Scientist: What surface does this antibody Fv cover on its target, a DRBM domain-containing protein from Agaricales?

The target sequence, possibly one domain of the protein, is: MSTNQHFRMQLNNRCQYLGKSHKFEDSTTGPQHQPTWTSIAYVNGIEYGQGSGPSRDVAKERAAQQALNALG

The starting design is: VH: EVQLLESGGGVVQPGGSLRLSCAASGFNFDLHEMNWVRQAPGRGLEWVSAIDGDGEVTYYADSVKGRFTISRDNSKNTLYLQMNSLRAEDTAVYYCAKLWDTQVPTTGTPGDSYWGQGTLVTVSS VL: DIVMTQSPLSLPVTPGEPASISCRSSQSVVNSRGRNKLDWYLQKPGQSPQLLIYLASNRASGVPDRFSGSGSGTDFTLKISRVEAEDVGVYYCMQYLQYPYTFGQGTRLEIK

Folding the sequences together gives this model.
């Protein structure tokens, strides 16, 4: 069981510090009753992270983590 | 039928506070980013603030940062805008809006944009 | 902030004639996946804004095919092939590539 790391909040704070704008775009695939969520994290329109999961929240957290890693 | 109904507007003196509410129905409110957009009398549209579907991340126009707070209560399908330290230039009709931006695939047509009728905020001495 | 500039700001049109509205952005509104994050809205008199065109060129649900959007990057155009009386109102372009979202100044379309 994973802990909630609040990567979205950390990404928001990092982007504010850097003077950059972050934005998530979400989508789903697969059957309606068990969709796979995918979230893409953009920073000033450039993709910095992507994540997938069984919920929007999980997908966004994974995308944010990848974006934080890419931002350094 | 999708509905967005704003309330809480009124007349307030500079430095005052107001809290706007927007009651949403007819769509999966918690799946969508929600926005406040304002329109000063006789003027164009100005984006004010956005909040993501789960309420975790918020965004603000520079003109309102530090004075306005956007929030949502997904259990009540309601969007809020707390406006503090109001100024004359904040006078406008405030729209609650679901803008077309992020597609959340559903069993139907991709999400459209929807706007409430607006609530008037007047800041005057 | 990305500045959106519309022209013309006032557009009187004879019914049945075409209309064209330009929208230019101060920097590219294309994301790294090639999507033009540019929408067009119409605000009819006494009404709230309604979506006409999303992603520069796609008509929203219920929008007549006389409306079309084109352009890429920083230069976008909304065209109405034959203006009808119901098309009167103010047209706005909006970029949503990044926050803050920004609108053009609006183009008021009126019937001559």
């Amino acid at each position: 069981m994973s802990t909630n790391q609040h990567f979205r909040m950390q990404l928001n704070n990092r982007c504010q510090y850097l003077g950059k704008s972050h934005k998530f775009e979400d989508s789903t695939t697969g059957p309606q009753h068990q969709p796979t969520w995918t979230s893409i994290a953009y920073v000033n329109g450039i993709e910095y992270g992507q994540g997938s999961g069984p919920s929007r929240d999980v997908a966004k957290e994974r995308a944010a983590q990848q974006a934080l890693n890419a931002l350094g | 039928e999708v509905q967005l109904l704003e309330s809480g507007g009124g007349v307030v003196q500079p430095g005052g506070s107001l809290r706007l509410s927007c009651a949403a129905s007819g769509f999966n409110f918690d799946l969508h980013e929600m926005n406040w957009v304002r329109q000063a009398p006789g003027r164009g549209l100005e984006w004010v603030s956005a909040i993501d579907g789960d309420g975790e991340v918020t965004y603000y126009a520079d003109s309102v940062k530090g004075r306005f707070t956007i929030s949502r209560d997904n259990s009540k399908n309601t969007l809020y805008l707390q406006m503090n330290s109001l100024r004359a230039e904040d006078t406008a009709v405030y729209y609650c809006a679901k803008l077309w931006d992020t597609q959340v695939p559903t069993t139907g047509t991709p999400g459209d944009s929807y706007w409430g009728q607006g609530t008037l905020v007047t800041v005057s001495s | 902030d990305i500045v959106m500039t519309q022209s013309p700001l006032s557009l009187p049109v004879t019914p049945g004639e075409p209309a064209s509205i330009s929208c230019r952005s101060s920097q590219s509104v294309v994301n790294s996946r090639g999507r033009n994050k540019l929408d067009w809205y119409l605000q009819k008199p006494g009404q709230s804004p309604q979506l006409l065109i999303y992603l520069a060129s796609n008509r929203a649900s219920g929008v007549p095919d006389r409306f079309s959007g084109s352009g890429s990057g920083t230069d976008f155009t909304l065209k109405i092939s034959r203006v009808e009386a119901e098309d009167v109102g103010v047209y706005y372009c909006m970029q949503y590539l990044q926050y803050p979202y920004t609108f053009g100044q609006g183009t008021r379309l009126e019937i001559k």

Colleague: It covers a stretch of strands, with neighboring loops and helices. The light chain lies over target Lys23, Glu25 and the segment from Ile40 to Gln50, while the heavy chain reaches the basic helical residues Arg8 and Arg56. Numbering runs sequentially along each chain. All structures and binding effects here are computed estimates that await experimental confirmation.

Scientist: What does heavy Y59R do in CDR-H2?

Colleague: It leaves predicted binding about the same. Tyrosine rests against target His22 and hydrogen-bonds to it. Arginine gives up the packing but bonds to both that residue's side chain and its backbone, apparently an even trade. The starting design remains the current lead.

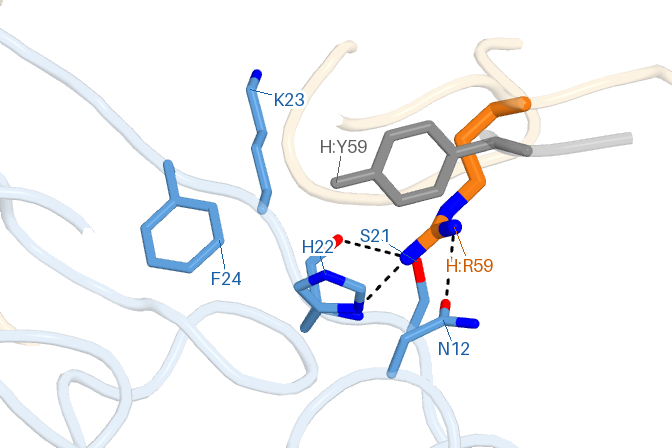
Heavy Y59R, with the old side chain gray, the new one orange, and target residues including His22 blue. Only one of the repeated predictions is pictured each time, with dashes for its possible hydrogen bonds; only those that persist from model to model count as bonds in the text.

Scientist: And light S32H, in CDR-L1?

Colleague: The calculation strongly disfavors it. Serine lies against target Ile46, pairs its backbone with Gly45 and hydrogen-bonds to the Glu47 backbone. The histidine design has no reliable placement, so I can only infer that a ring is too bulky for this close fit.

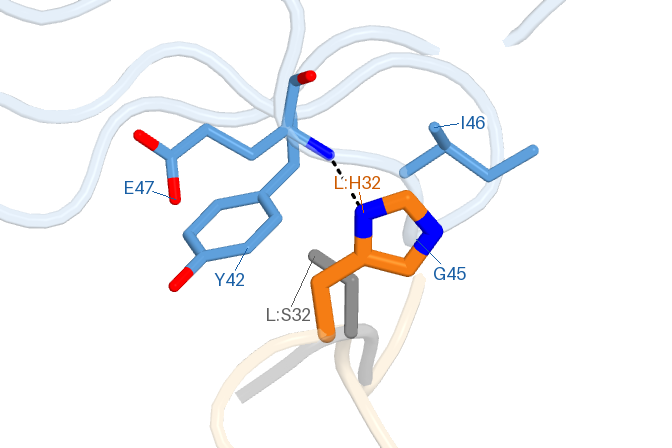
Light S32H beside target Gly45, Ile46 and Glu47.

Scientist: How does heavy T106S fare in CDR-H3?

Colleague: It comes out level. Threonine has no lasting contact, whereas serine makes a backbone hydrogen bond to target Thr28. Light Arg35 gains a salt bridge to target Glu25, but heavy Pro105 leaves Thr28. Threonine stays.

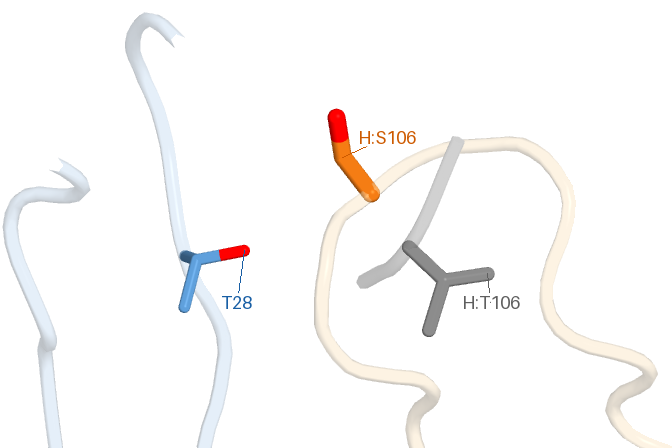
Heavy T106S near target Thr28, with the old binder overlaid on the new pose.

Scientist: What about heavy E56Q, in CDR-H2?

Colleague: The prediction hardly moves, and the edit is not kept. Glutamate hydrogen-bonds to target His6 and forms a salt bridge with Arg8, while glutamine only grazes Arg8. The charge seems dispensable here, perhaps because heavy Asp54 also pairs with that arginine.

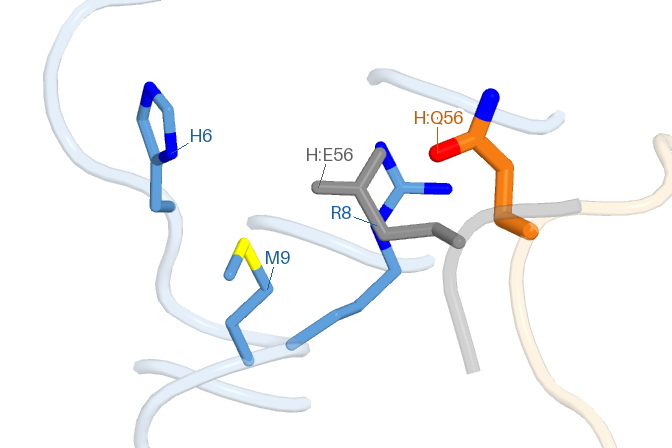
Heavy E56Q beside target His6, Arg8 and Met9.

Scientist: What happens with light Y96H, in CDR-L3?

Colleague: Expected binding is much the same. Either ring only brushes target Lys23, so there is probably little to gain or lose. The current lead keeps tyrosine.

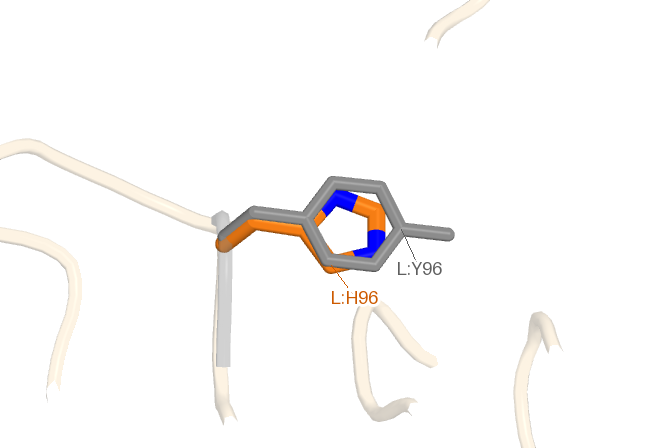
Light Y96H, with no target residue near enough to draw.

Scientist: And light R33T, in CDR-L1?

Colleague: It is predicted to impair binding. Arginine lies along target Ile40, forms a salt bridge with Glu47 and hydrogen-bonds to Gln50. Short, neutral threonine merely skims Tyr42. Losing that reach and charge likely outweighs gains elsewhere, including a salt bridge from heavy Asp54 to target Lys60.

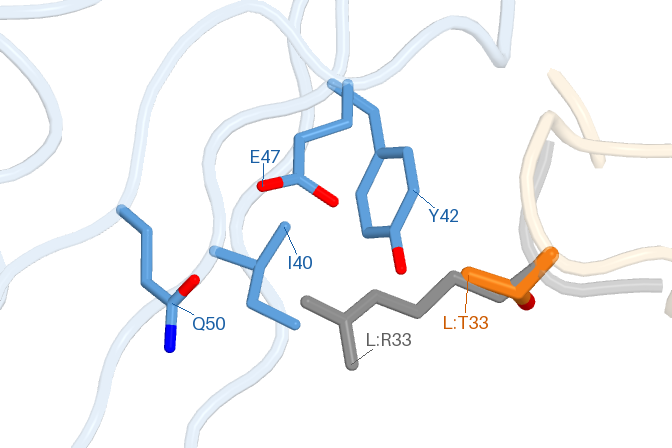
Light R33T with target Ile40, Tyr42, Glu47 and Gln50.

Scientist: How does heavy Q103R do in CDR-H3?

Colleague: It comes out behind in the prediction. Glutamine grazes target Asp26 and Ser27, and arginine only grazes Asp26, forming no salt bridge despite the opposite charges. These faint contacts do not explain the decline.

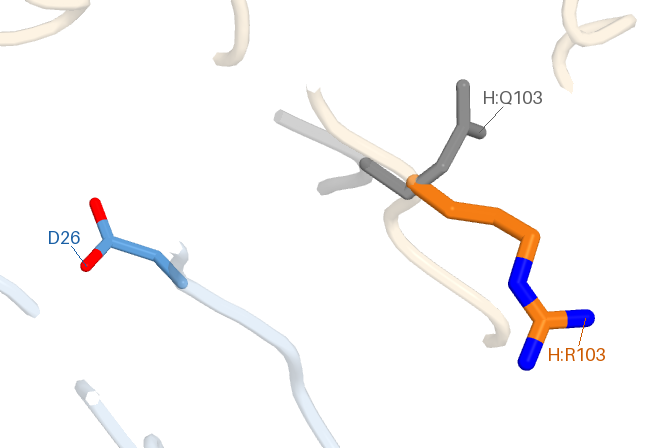
Heavy Q103R near target Asp26.

Scientist: What about light R33F, in CDR-L1?

Colleague: That design is much less likely to bind, by the model, and its placement is too uncertain to assign contacts. Phenylalanine offers hydrophobic bulk but cannot reproduce arginine's bonds to target Glu47 and Gln50. Together with threonine, it suggests this site suits a long, flexible, positive side chain.

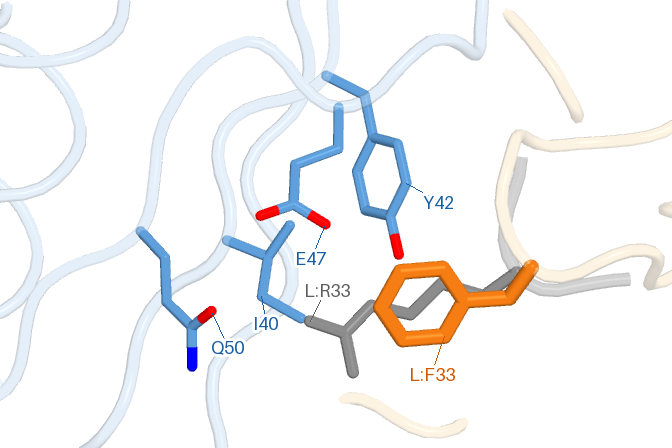
Light R33F with target Ile40, Tyr42, Glu47 and Gln50.

Scientist: And heavy D101E, in CDR-H3?

Colleague: The calculation has no real preference. Neither acid holds a contact with the target, so the extra methylene seems to add nothing. Aspartate stays.

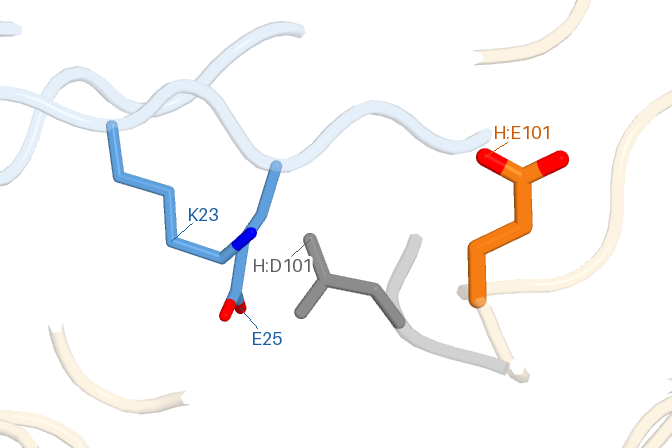
Heavy D101E near target Lys23 and Glu25.

Scientist: What does heavy L31P do in CDR-H1?

Colleague: Predicted binding is essentially unchanged. Leucine's backbone hydrogen bond to target Arg56 gives way to glancing contacts between proline and target Trp37 and Arg56. That bond appears to matter little, and the current lead stands.

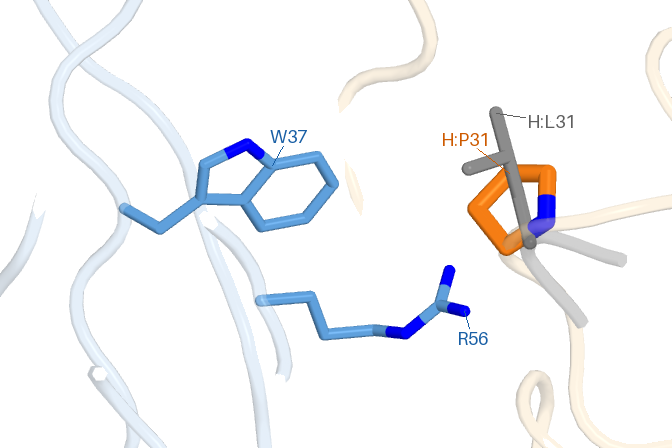
Heavy L31P beside target Trp37 and Arg56.

Scientist: How about heavy E33D, in the same loop?

Colleague: It is predicted to improve binding. Glutamate brushes target Lys23 and Arg56, while the shorter aspartate has no persistent contact. Backbone hydrogen bonds appear from heavy Asp30 to target Arg56 and from light Tyr96 to target Lys23, although light Lys37 nears that like-charged lysine and heavy Glu56 loses its bond to target His6. The benefit may be indirect, through how neighboring loops settle, but the contacts leave the cause unclear. This design becomes the current lead.

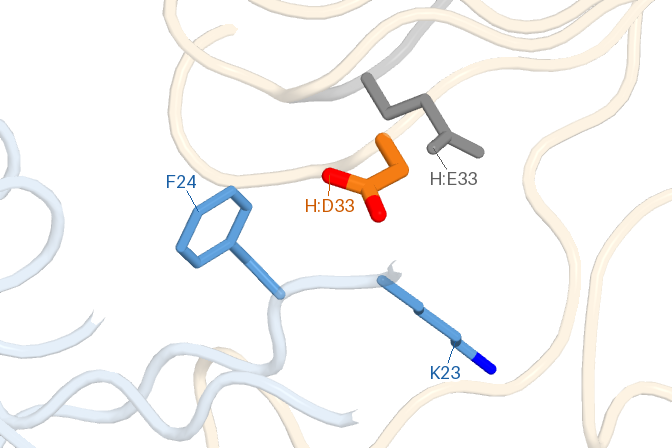
Heavy E33D near target Lys23 and Phe24.

Scientist: And heavy G53Y, in CDR-H2?

Colleague: It comes out ahead in the prediction. Glycine scarcely reaches target Arg56, whereas tyrosine packs against Arg56 and Lys60 and hydrogen-bonds to Asp57. Arginine and lysine have long hydrocarbon stems, and covering them with a ring plausibly helps. Heavy Asp52 also switches its salt bridge from target Lys60 to Arg8, and heavy Glu56 engages target His6 and Arg8, while some CDR-H1 contacts go. The edit joins E33D in the current lead.

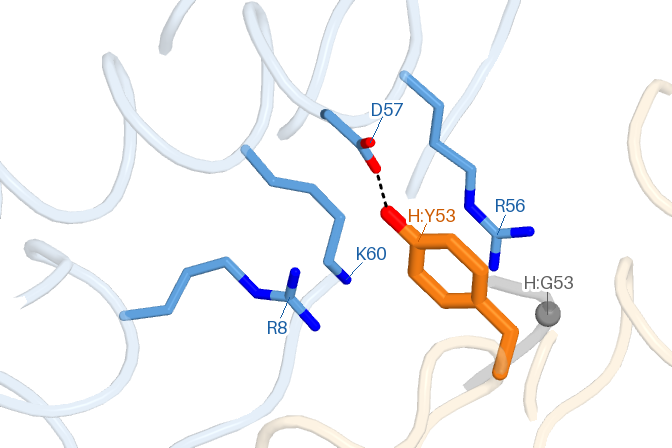
Heavy G53Y among target Arg8, Arg56, Asp57 and Lys60.

Scientist: What happens with heavy V57W, further along that loop?

Colleague: The design is expected to be a far weaker binder. Valine sits against target Arg8 and Asn12, and tryptophan keeps both and adds Met9. However, heavy Asp52 loses its salt bridge to target Arg8, and heavy Glu56 its bond to target His6. The large ring may disturb the surrounding polar network even as it touches more of the helix.

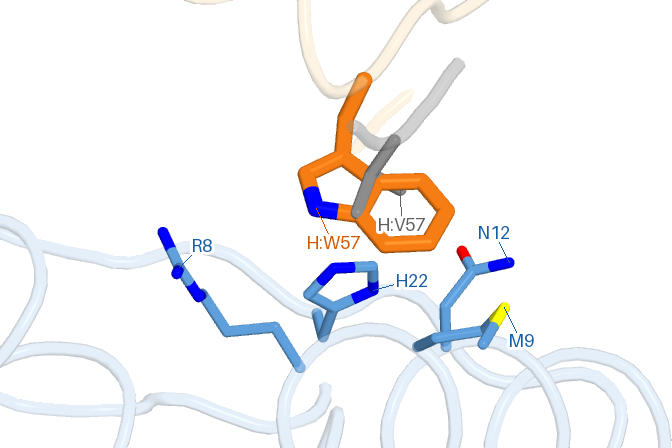
Heavy V57W beside target Arg8, Met9 and Asn12.

Scientist: How does heavy V104K fare in CDR-H3?

Colleague: It is disfavored by the calculation. Valine touches target Trp37 in the starting design but has no stable contact in the current lead. Lysine only skims target Asp26 and Ser27, and heavy Val57 loses its packing against target Arg8. Bringing a charge near the interface without a firm partner may be the cost.

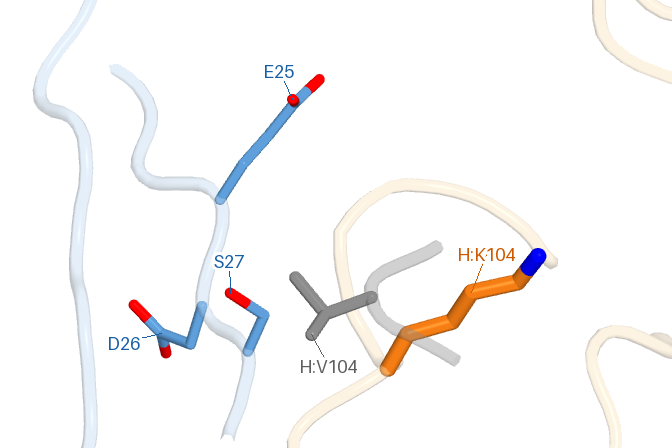
Heavy V104K near target Glu25, Asp26 and Ser27.

Scientist: And heavy Y53F, in CDR-H2?

Colleague: It about ties with the current lead in the prediction. Phenylalanine keeps the packing against target Arg56 and Lys60 but lacks the hydrogen bond to Asp57. Other contacts shift too, yet this suggests the ring matters more than its hydroxyl. Tyrosine is retained.

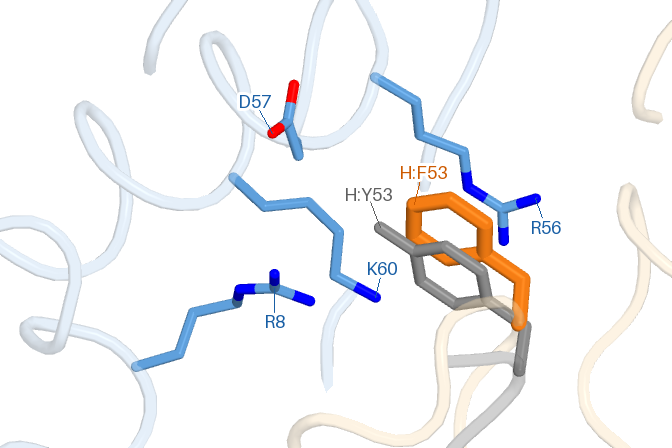
Heavy Y53F among target Arg8, Arg56, Asp57 and Lys60.

Scientist: What about heavy Q103T, in CDR-H3?

Colleague: By the model, it is about as likely to bind. Neither glutamine nor threonine engages the target consistently here. The position seems to tolerate a small neutral residue, unlike arginine in the earlier design. Glutamine stays.

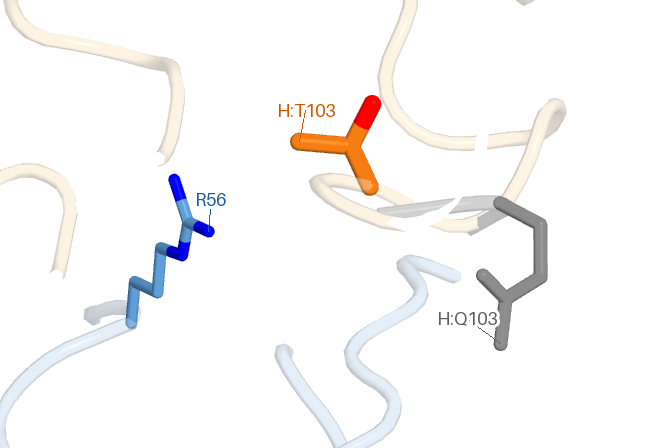
Heavy Q103T near target Arg56, with the old binder overlaid on the new pose.

Scientist: What does heavy E56D do in CDR-H2?

Colleague: This edit is predicted to impair binding. Glutamate, though close to acidic target Glu61, packs against His6 and Arg8, hydrogen-bonding to the former and pairing its charge with the latter. Aspartate keeps only the salt bridge, and light Asn31 loses a hydrogen bond to target Glu25. Since glutamine is tolerated, length may matter more than charge, though that comparison comes from an earlier lead.

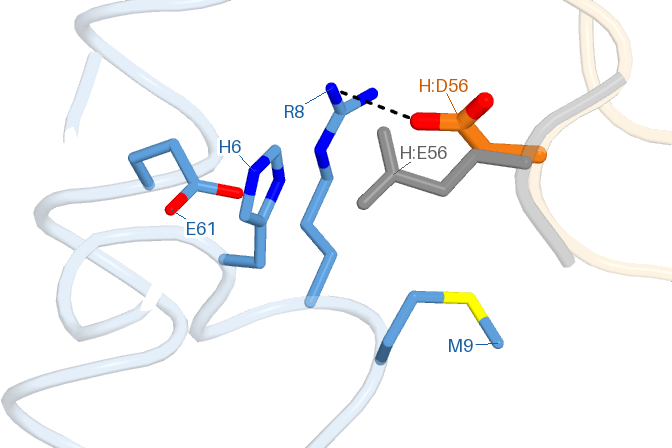
Heavy E56D with target His6, Arg8 and Glu61.

Scientist: And light Y99W, in CDR-L3?

Colleague: The calculation favors it. Tryptophan preserves tyrosine's backbone hydrogen bond to target Ser21 and its packing against Lys23, and adds a hydrogen bond to the His22 backbone. An indole offers both a broad face and an NH donor, which plausibly suits this strand. Elsewhere, heavy Tyr53 gains packing against target Arg8 and Asp57, and light Gln98 against target Ser21. The edit is carried forward.

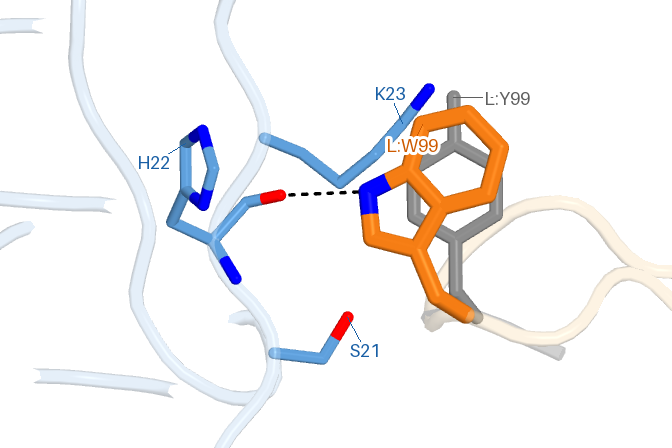
Light Y99W beside target Ser21, His22 and Lys23.

Scientist: Which design is best overall?

Colleague: The one combining heavy E33D, heavy G53Y and light Y99W. It is expected to be a far stronger binder than the starting design, and its interface is predicted with confidence.

Its sequence is: VH: EVQLLESGGGVVQPGGSLRLSCAASGFNFDLHDMNWVRQAPGRGLEWVSAIDYDGEVTYYADSVKGRFTISRDNSKNTLYLQMNSLRAEDTAVYYCAKLWDTQVPTTGTPGDSYWGQGTLVTVSS VL: DIVMTQSPLSLPVTPGEPASISCRSSQSVVNSRGRNKLDWYLQKPGQSPQLLIYLASNRASGVPDRFSGSGSGTDFTLKISRVEAEDVGVYYCMQYLQWPYTFGQGTRLEIK

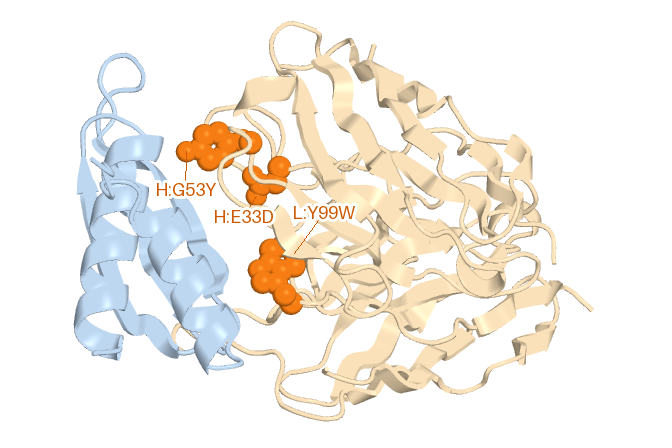
The whole final complex, with the target pale blue, the binder pale orange, and the side chains changed by heavy E33D, heavy G53Y and light Y99W as orange spheres.

Scientist: So what does this target want from a binder?

Colleague: On the light chain, the predictions favor a small Ser32 against the backbone of target Gly45 to Glu47, and a long, positive Arg33 reaching across target Ile40 to Glu47. They also favor light Trp99, an aromatic hydrogen-bond donor, along target Ser21 to Lys23. Light Arg35 and Lys37 pair with target Glu25, though no edit tests them.

On the heavy chain, they favor an aromatic ring at position 53 over target Arg56 and Lys60, and a compact Val57 against target Arg8 and Asn12, with heavy Asp52 and Asp54 meeting that arginine's charge. Heavy position 56 appears to prefer the length of glutamate or glutamine, while heavy position 33 prefers the shorter aspartate for reasons that remain unclear.

They argue against bulky rings at light 32 or heavy 57, against trading light Arg33 for a short or aromatic residue, and against adding positive charge at heavy 103 or 104, even with an acidic target residue nearby.